# Redesigning a minibinder against a CopY family regulator

The target is a CopY family transcriptional regulator from Actinomycetes, and the binder is a 72-residue helical miniprotein. All structures and outcomes here are model predictions, not experimental results.

Target sequence: MAGRGPHGRTERRSSGELESEVLATLWSTERPLTPAEIQLEIGGDLAYNTVHTILKRLYDKGLVLREVDGRRGAYRPAKNAAELTAQAMHEALDRGPDPIAALRQFVTGLSPEEERALRELLTRGPA

Starting design: MEELLKKMKDIIAQYPSFEALPDETIDKLKPLVKEYFLEQAKINPIFGEMAQDEQDISDFAYDLAYMLHAAQ

Structure prediction before any mutation:
Amino acid sequence: MAGRGPHGRTERRSSGELESEVLATLWSTERPLTPAEIQLEIGGDLAYNTVHTILKRLYDKGLVLREVDGRRGAYRPAKNAAELTAQAMHEALDRGPDPIAALRQFVTGLSPEEERALRELLTRGPA
Amino acid sequence: MEELLKKMKDIIAQYPSFEALPDETIDKLKPLVKEYFLEQAKINPIFGEMAQDEQDISDFAYDLAYMLHAAQ
């Protein structure tokens, strides 16, 4: 629930917010990025070794992959990051007493682009 | 500590660029990086895992060397 404007001195990010921002940066980029490049993209209020610890956590979770770029390590999103997210969504759905009602509420909150993508997948079926 | 970072920075500074820095010099940095990670693990335990991972040690050494020359 981090807001940009109205909270005043909320310029510092939590660990979970930084993990999300690192992942978003990697997903938006067409090539693997080094920790230095990620820090430059996110901004200069981070301690210089913070990106390294975030990448280690993401790597341990299987959300990023490491590649060698010359002599440096670079990172890209794992191909199965969406699958891990989907697994967490399934687990949350299973915890509830009425999964159909939960799905109804979830679908109501989709963006128009997400709704179109989901509709296409459901009508096309798995390949 | 700050002393370990200063020692690593001094070693890196003997070379005029990241491209001129030999891989043998990175090998000298790796024990210092591991020691640095073990000290940082007192504050953030994930550094303890990083200290046991040669890939994490190597990545940090190269990334530090790159950043220090890019900051000049």
């Amino acid at each position: 629930m981090a807001g940009r404007g109205p909270h005043g001195r909320t310029e510092r990010r939590s660990s979970g917010e930084l993990e999300s921002e690192v992942l978003a940066t990697l997903w938006s980029t067409e090539r693997p990025l080094t920790p230095a490049e990620i820090q430059l993209e996110i901004g200069g209020d981070l301690a210089y070794n913070t990106v390294h610890t975030i990448l280690k956590r993401l790597y341990d979770k299987g959300l990023v992959l490491r590649e060698v770029d010359g002599r440096r390590g670079a990172y890209r999103p794992a191909k199965n990051a969406a699958e891990l997210t989907a697994q967490a969504m399934h687990e949350a759905l299973d915890r509830g007493p009425d999964p159909i009602a939960a799905l109804r509420q979830f679908v109501t909150g989709l963006s128009p682009e997400e709704e179109r993508a989901l509709r296409e997948l459901l009508t096309r079926g798995p390949a | 500590m700050e002393e370990l970072l200063k020692k690593m920075k001094d070693i890196i500074a003997q070379y005029p660029s990241f491209e001129a820095l030999p891989d043998e010099t990175i090998d000298k940095l790796k024990p210092l990086v591991k020691e640095y990670f073990l000290e940082q693990a007192k504050i953030n335990p994930i550094f303890g895992e990083m200290a046991q991972d040669e890939q994490d040690i190597s990545d940090f050494a190269y990334d530090l060397a790159y950043m220090l020359h890019a900051a000049q």

Binder helix 4 runs across target Ala36, Tyr48, His52 and Arg66, while helix 3 rests Ile46, Phe47 and Met50 against the target helix spanning Asn49 to Arg57. Binder Phe18, Leu21 and Asp23 gather around target Arg71.

Below, target residues are always marked as such, and all others belong to the binder. Each mutant is built from and compared with the reference, the best design so far.

## 1. Pro22→Tyr

The predicted effect of Pro22→Tyr on binding is strongly negative. This loop proline only grazes target Arg71, yet the mutant cannot be placed reliably. Proline's rigidity may shape the loop so that its neighbours can reach that arginine.

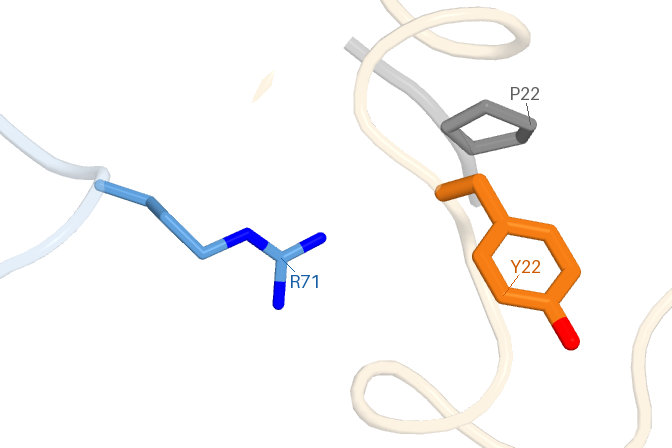
Pro22→Tyr beside target Arg71, with the old side chain gray, the new one orange and target residues blue. In every panel, a dashed line is a polar contact in that particular model; the discussion ignores those that don't recur across predictions.

## 2. Glu19→Asp

The Glu19→Asp mutant is predicted to perform on par with the reference, which stays. Both acids brush target Arg71 from the loop, so length seems unimportant when the charge is kept.

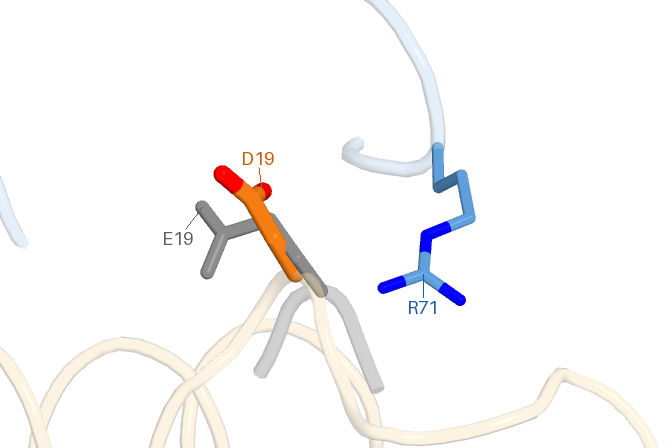
Glu19→Asp with target Arg71.

## 3. Glu19→Arg

After Glu19→Arg, the binder is expected to bind more loosely. The faint contact with target Arg71 disappears. Since aspartate is tolerated, the likely problem is positive charge near the target's arginines.

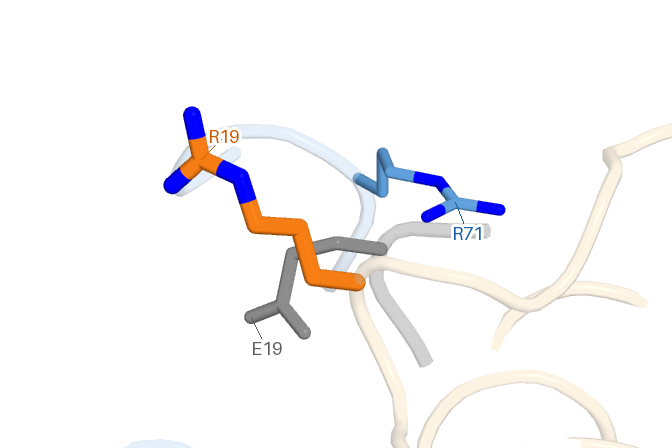
Glu19→Arg with target Arg71.

## 4. Tyr62→Gln

For Tyr62→Gln, the computed verdict is an impaired binder. Both residues lie against target Arg71 from helix 4, but glutamine probably offers the flat guanidinium group a poorer surface than an aromatic ring does.

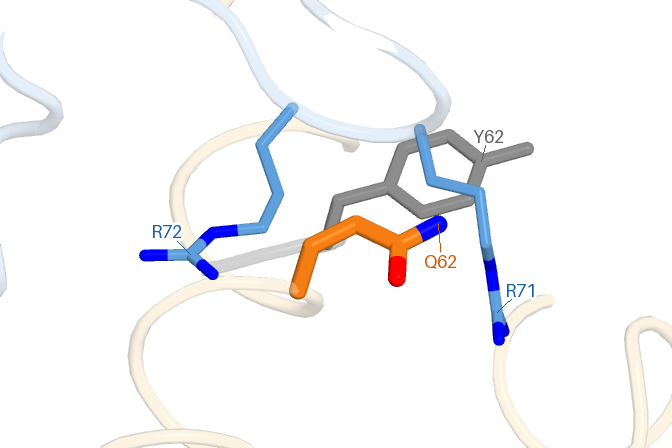
Tyr62→Gln with target Arg71 and Arg72.

## 5. Ile46→Lys

As modelled, Ile46→Lys appears to impair binding severely. The helix 3 isoleucine nestles against target Thr53, Lys56 and Arg57, whereas the mutant has no dependable placement. Lysine plausibly sacrifices a compact hydrophobic fit and is repelled by this basic patch.

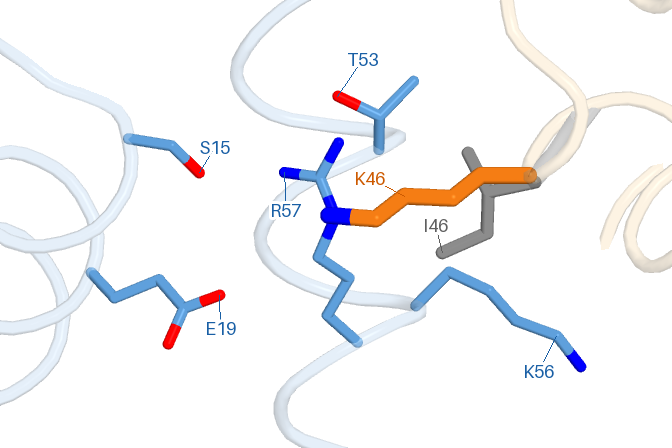
Ile46→Lys laid onto the earlier design's pose, with target Thr53, Lys56 and Arg57.

## 6. Leu21→Glu/Ile46→Phe

The computed effect of Leu21→Glu/Ile46→Phe is strongly negative. In the reference, Leu21 makes a backbone hydrogen bond to target Arg71 and Ile46 meets the target helix. The mutant's binding mode is uncertain. Charge might disturb the loop, or the ring might be too bulky, but the two replacements cannot be separated.

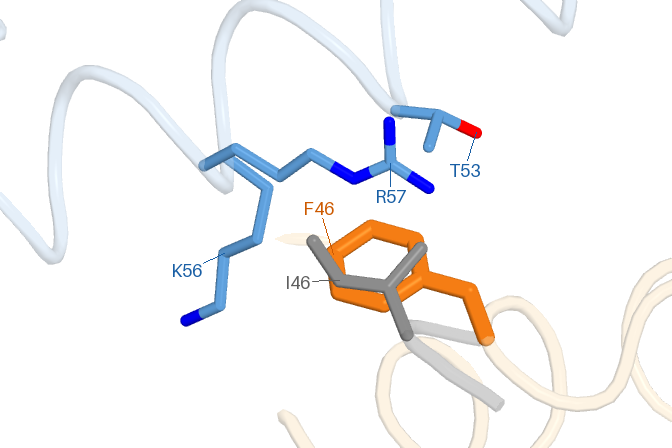
Ile46→Phe with target Thr53, Lys56 and Arg57.

## 7. Phe60→Tyr

The Phe60→Tyr mutant is predicted to outperform the reference and takes its place. The helix 4 ring still lies against target Tyr48 and His52, and now also hydrogen-bonds to target Asn49. The hydroxyl likely helps by adding a polar link while preserving the aromatic fit.

Nearby, Tyr62 reaches target Arg72. Asp63 gives up its hydrogen bond to target His52, but gains contact with target Tyr48 and a salt bridge to target Arg72.

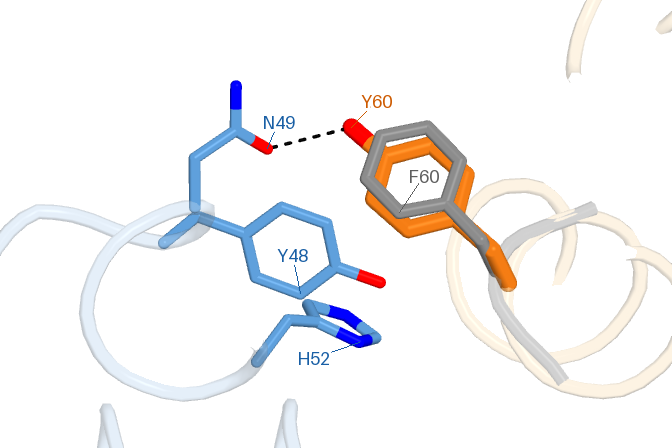
Phe60→Tyr with target Tyr48, Asn49 and His52.

## 8. Tyr62→Phe

After Tyr62→Phe, predicted binding is looser. The ring stays against target Arg71 and Arg72, but Phe18 loses both. Target Arg71 now pairs with Asp27 and sits near the like-charged Lys30. Together with the glutamine result, this suggests that position 62 needs both ring and hydroxyl.

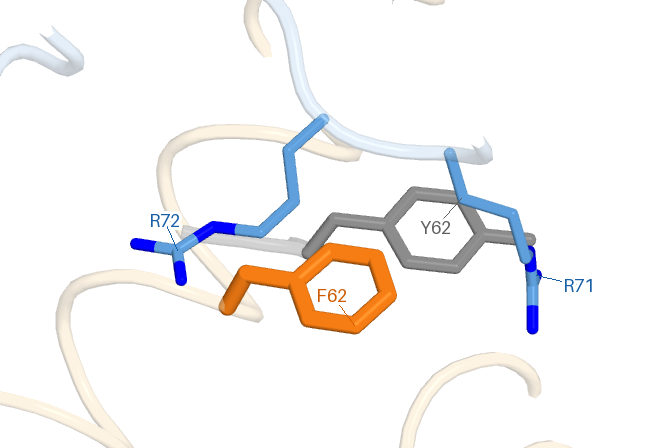
Tyr62→Phe with target Arg71 and Arg72.

## 9. Phe47→Tyr/Met50→Gln

For Phe47→Tyr/Met50→Gln, the predicted verdict is a badly impaired binder. In the reference, Phe47 covers target Asn49 and Thr53, and Met50 leans on target Lys56. The mutant yields no trustworthy complex. Both replacements add polarity to a face of helix 3 that may need to stay hydrophobic, though either could be responsible.

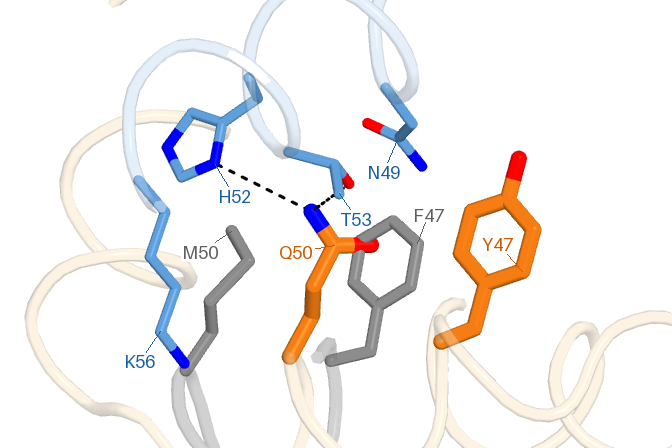
Phe47→Tyr/Met50→Gln with target Asn49, His52, Thr53 and Lys56.

## 10. Tyr36→Trp

As modelled, Tyr36→Trp leaves binding essentially unaffected and is not kept. This helix 2 position trades a hydrogen bond to target Asn49 for packing against it. The larger ring may offset that loss and others, including Phe47's contact with target Asn49 and Glu49's salt bridge to target Lys56.

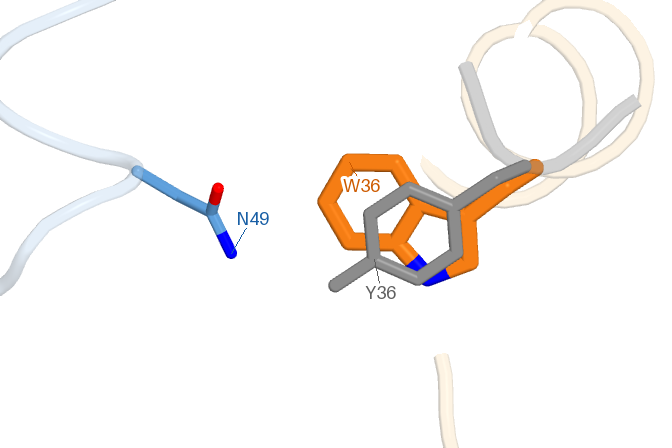
Tyr36→Trp with target Asn49.

## 11. Glu49→Tyr/Asp53→Thr

The predicted effect of Glu49→Tyr/Asp53→Thr is sharply negative. Glu49 in helix 3 and Asp53 in the following loop both form salt bridges with target Lys56, and the mutant finds no convincing docking position. Removing negative charge around that lysine is a plausible cause, with each replacement's share unknown.

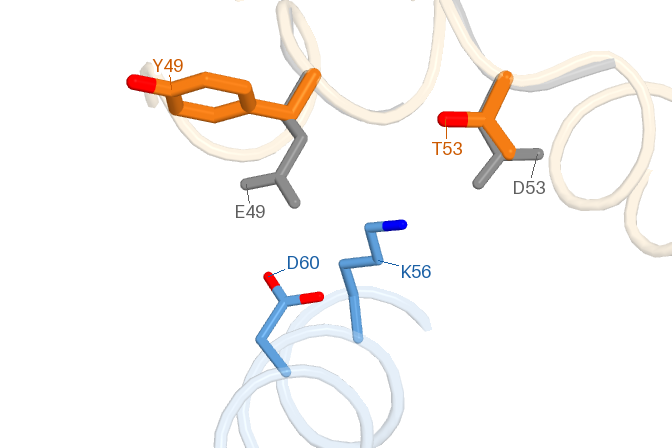
Glu49→Tyr/Asp53→Thr laid onto the earlier design's pose, with target Lys56 and Asp60.

## 12. Asp23→Trp/Glu49→Lys

The Asp23→Trp/Glu49→Lys mutant is predicted to perform worse than the reference. In helix 2, Trp23 touches target Arg71 but cannot keep the salt bridge, and Phe18 loses its backbone hydrogen bond there. Position 49 switches its salt bridge from target Lys56 to target Asp60, which apparently does not make up for the losses.

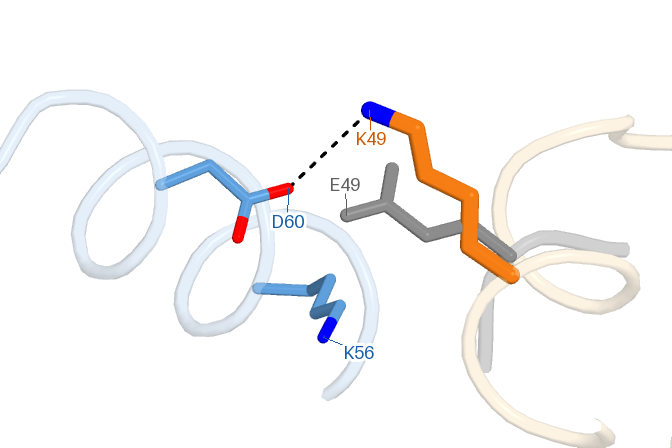
Glu49→Lys with target Lys56 and Asp60.

## 13. Leu64→Gln

After Leu64→Gln, the binder is expected to bind far more loosely. A backbone hydrogen bond between this helix 4 position and target Tyr48 dwindles to a glancing contact. Phe47 also parts from target Thr53, and Glu49 from target Lys56, so the polar replacement may unsettle how helices 3 and 4 sit together.

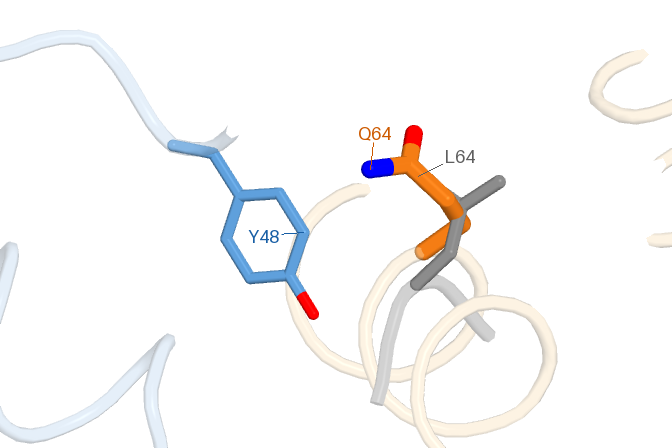
Leu64→Gln with target Tyr48.

## 14. Pro22→Gly

For Pro22→Gly, the modelled verdict is an impaired binder. Glycine loses proline's light touch on target Arg71, which pairs with Asp27 near Lys30, and Phe18 releases target Arg71 and Arg72. As with tyrosine here, a less constrained loop is a reasonable explanation.

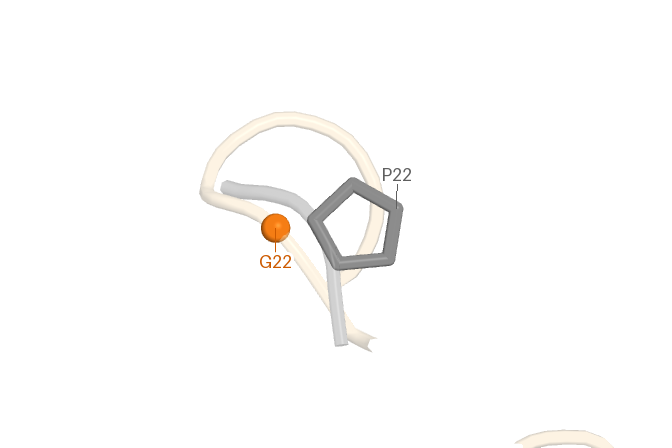
Pro22→Gly, with the old binder laid onto the new pose.

## 15. Met67→Ala

In the model, Met67→Ala leaves binding about the same, and the reference stands. Alanine keeps this helix 4 contact with target Tyr48 but no longer reaches target Ala36, while Asp63 loses its salt bridge to target Arg72. The long side chain seems dispensable.

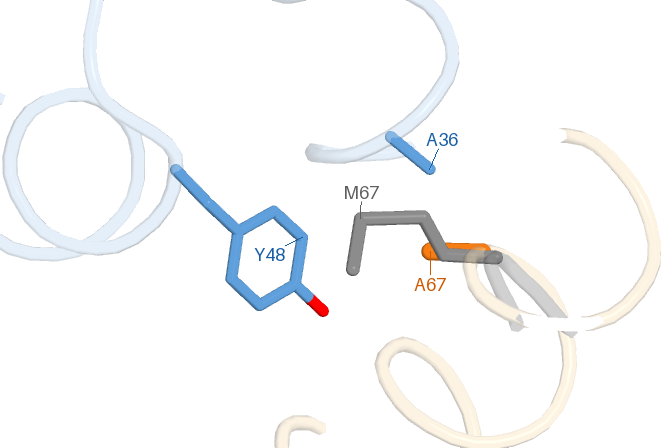
Met67→Ala with target Ala36 and Tyr48.

## 16. Leu21→Tyr

The computed effect of Leu21→Tyr on binding is negative. Its backbone hydrogen bond to target Arg71 vanishes, as does Phe18's hold on target Arg71 and Arg72. The larger side chain may reshape the loop, at a cost that gains elsewhere, such as an Asp53 salt bridge to target Arg66, do not cover.

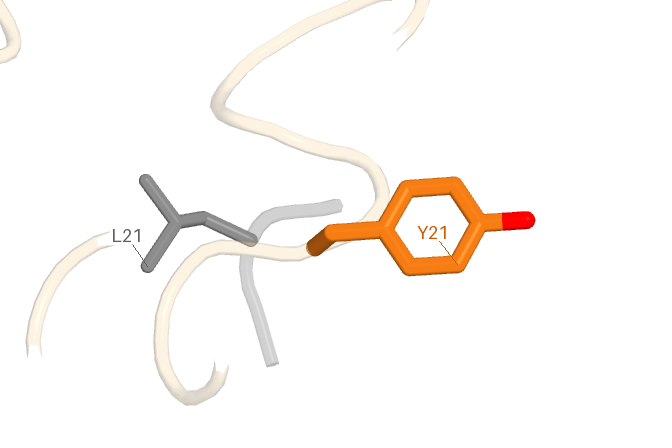
Close-up of Leu21→Tyr.

## 17. Gln55→Leu

The Gln55→Leu mutant is predicted to fare worse than the reference. In helix 4, glutamine contacts target Arg66, whereas leucine also reaches target Arg72 and Gly73. Meanwhile, Glu49 separates from target Lys56. These contacts do not clearly explain the decline, though leucine may suit such charged surroundings poorly.

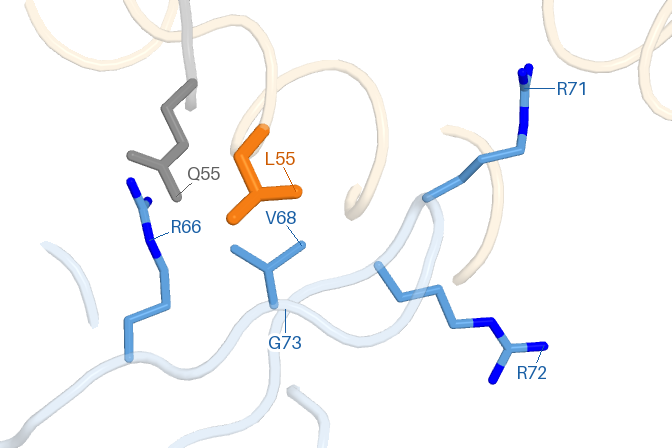
Gln55→Leu with target Arg66, Val68, Arg71, Arg72 and Gly73.

## 18. Ile12→Val/Gln40→Leu

After Ile12→Val/Gln40→Leu, the binder is expected to bind tighter, and this mutant becomes the reference. Position 12 in helix 1 has no lasting target contact before or after, and position 40 in helix 2 only skims target Asn49 in both. Asp56 loses a salt bridge to target Arg66. The contacts do not explain the gain, which might reflect internal packing changed by either replacement.

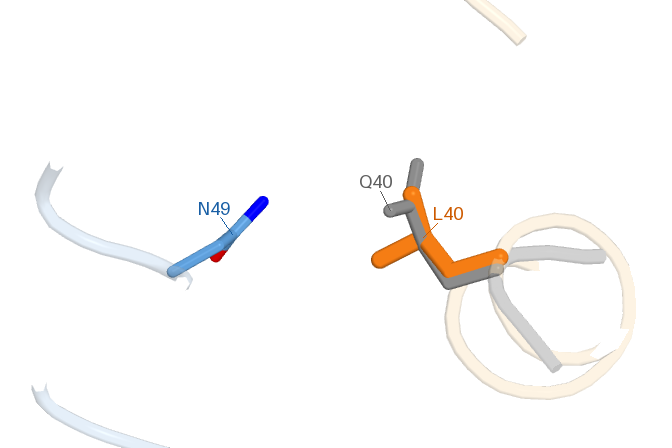
Gln40→Leu with target Asn49.

## 19. Asp23→Arg/Phe47→Met

For Asp23→Arg/Phe47→Met, the predicted verdict is a severely impaired binder. Position 23 loses its salt bridge to target Arg71, and Met47 retains target Thr53 but drops target Asn49. Asp56 regains its pairing with target Arg66. Charge repulsion and the missing ring may both contribute to the decline.

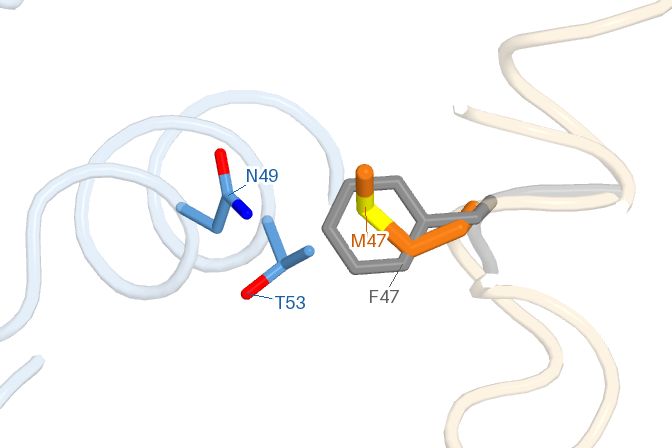
Phe47→Met with target Asn49 and Thr53.

## The final design

The best design carries Ile12→Val/Gln40→Leu/Phe60→Tyr. It is predicted to bind far better than the starting design, and its interface is modelled with confidence.

Final sequence: MEELLKKMKDIVAQYPSFEALPDETIDKLKPLVKEYFLELAKINPIFGEMAQDEQDISDYAYDLAYMLHAAQ

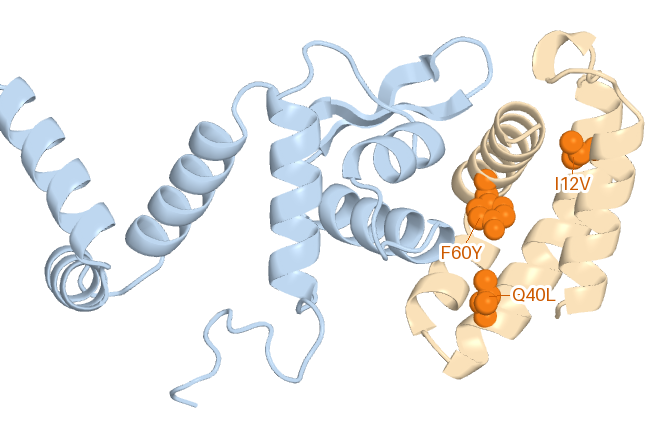
The final complex, with the target pale blue, the binder pale orange and side chains that differ from the start as orange spheres.

## What this target wants

The predictions favor a hydrophobic and aromatic centre bordered by acids. Tyr60 supplies a ring for target Tyr48 and His52 and a hydroxyl for target Asn49. Ile46 and Leu64 are best left nonpolar, as Phe47 and Met50 may be, although the evidence for those two comes from paired replacements. Around them, Asp23 meets target Arg71, Asp53 and Asp56 meet target Lys56, Asp59 meets target Arg66, and Asp63 hydrogen-bonds to target Ala36 and Tyr48.

Near target Arg71 and Arg72, the models prefer tyrosine at 62 and a loop that keeps Leu21 and Pro22, apparently to position Phe18. Val12 and Leu40 are favored as a pair, while Asp19, Trp36 and Ala67 are each tolerated. The predictions argue against positive charge at 19 or 46, stripping acids from around the target's basic residues, and swapping polar Gln55 for leucine, even though leucine touches more of the target.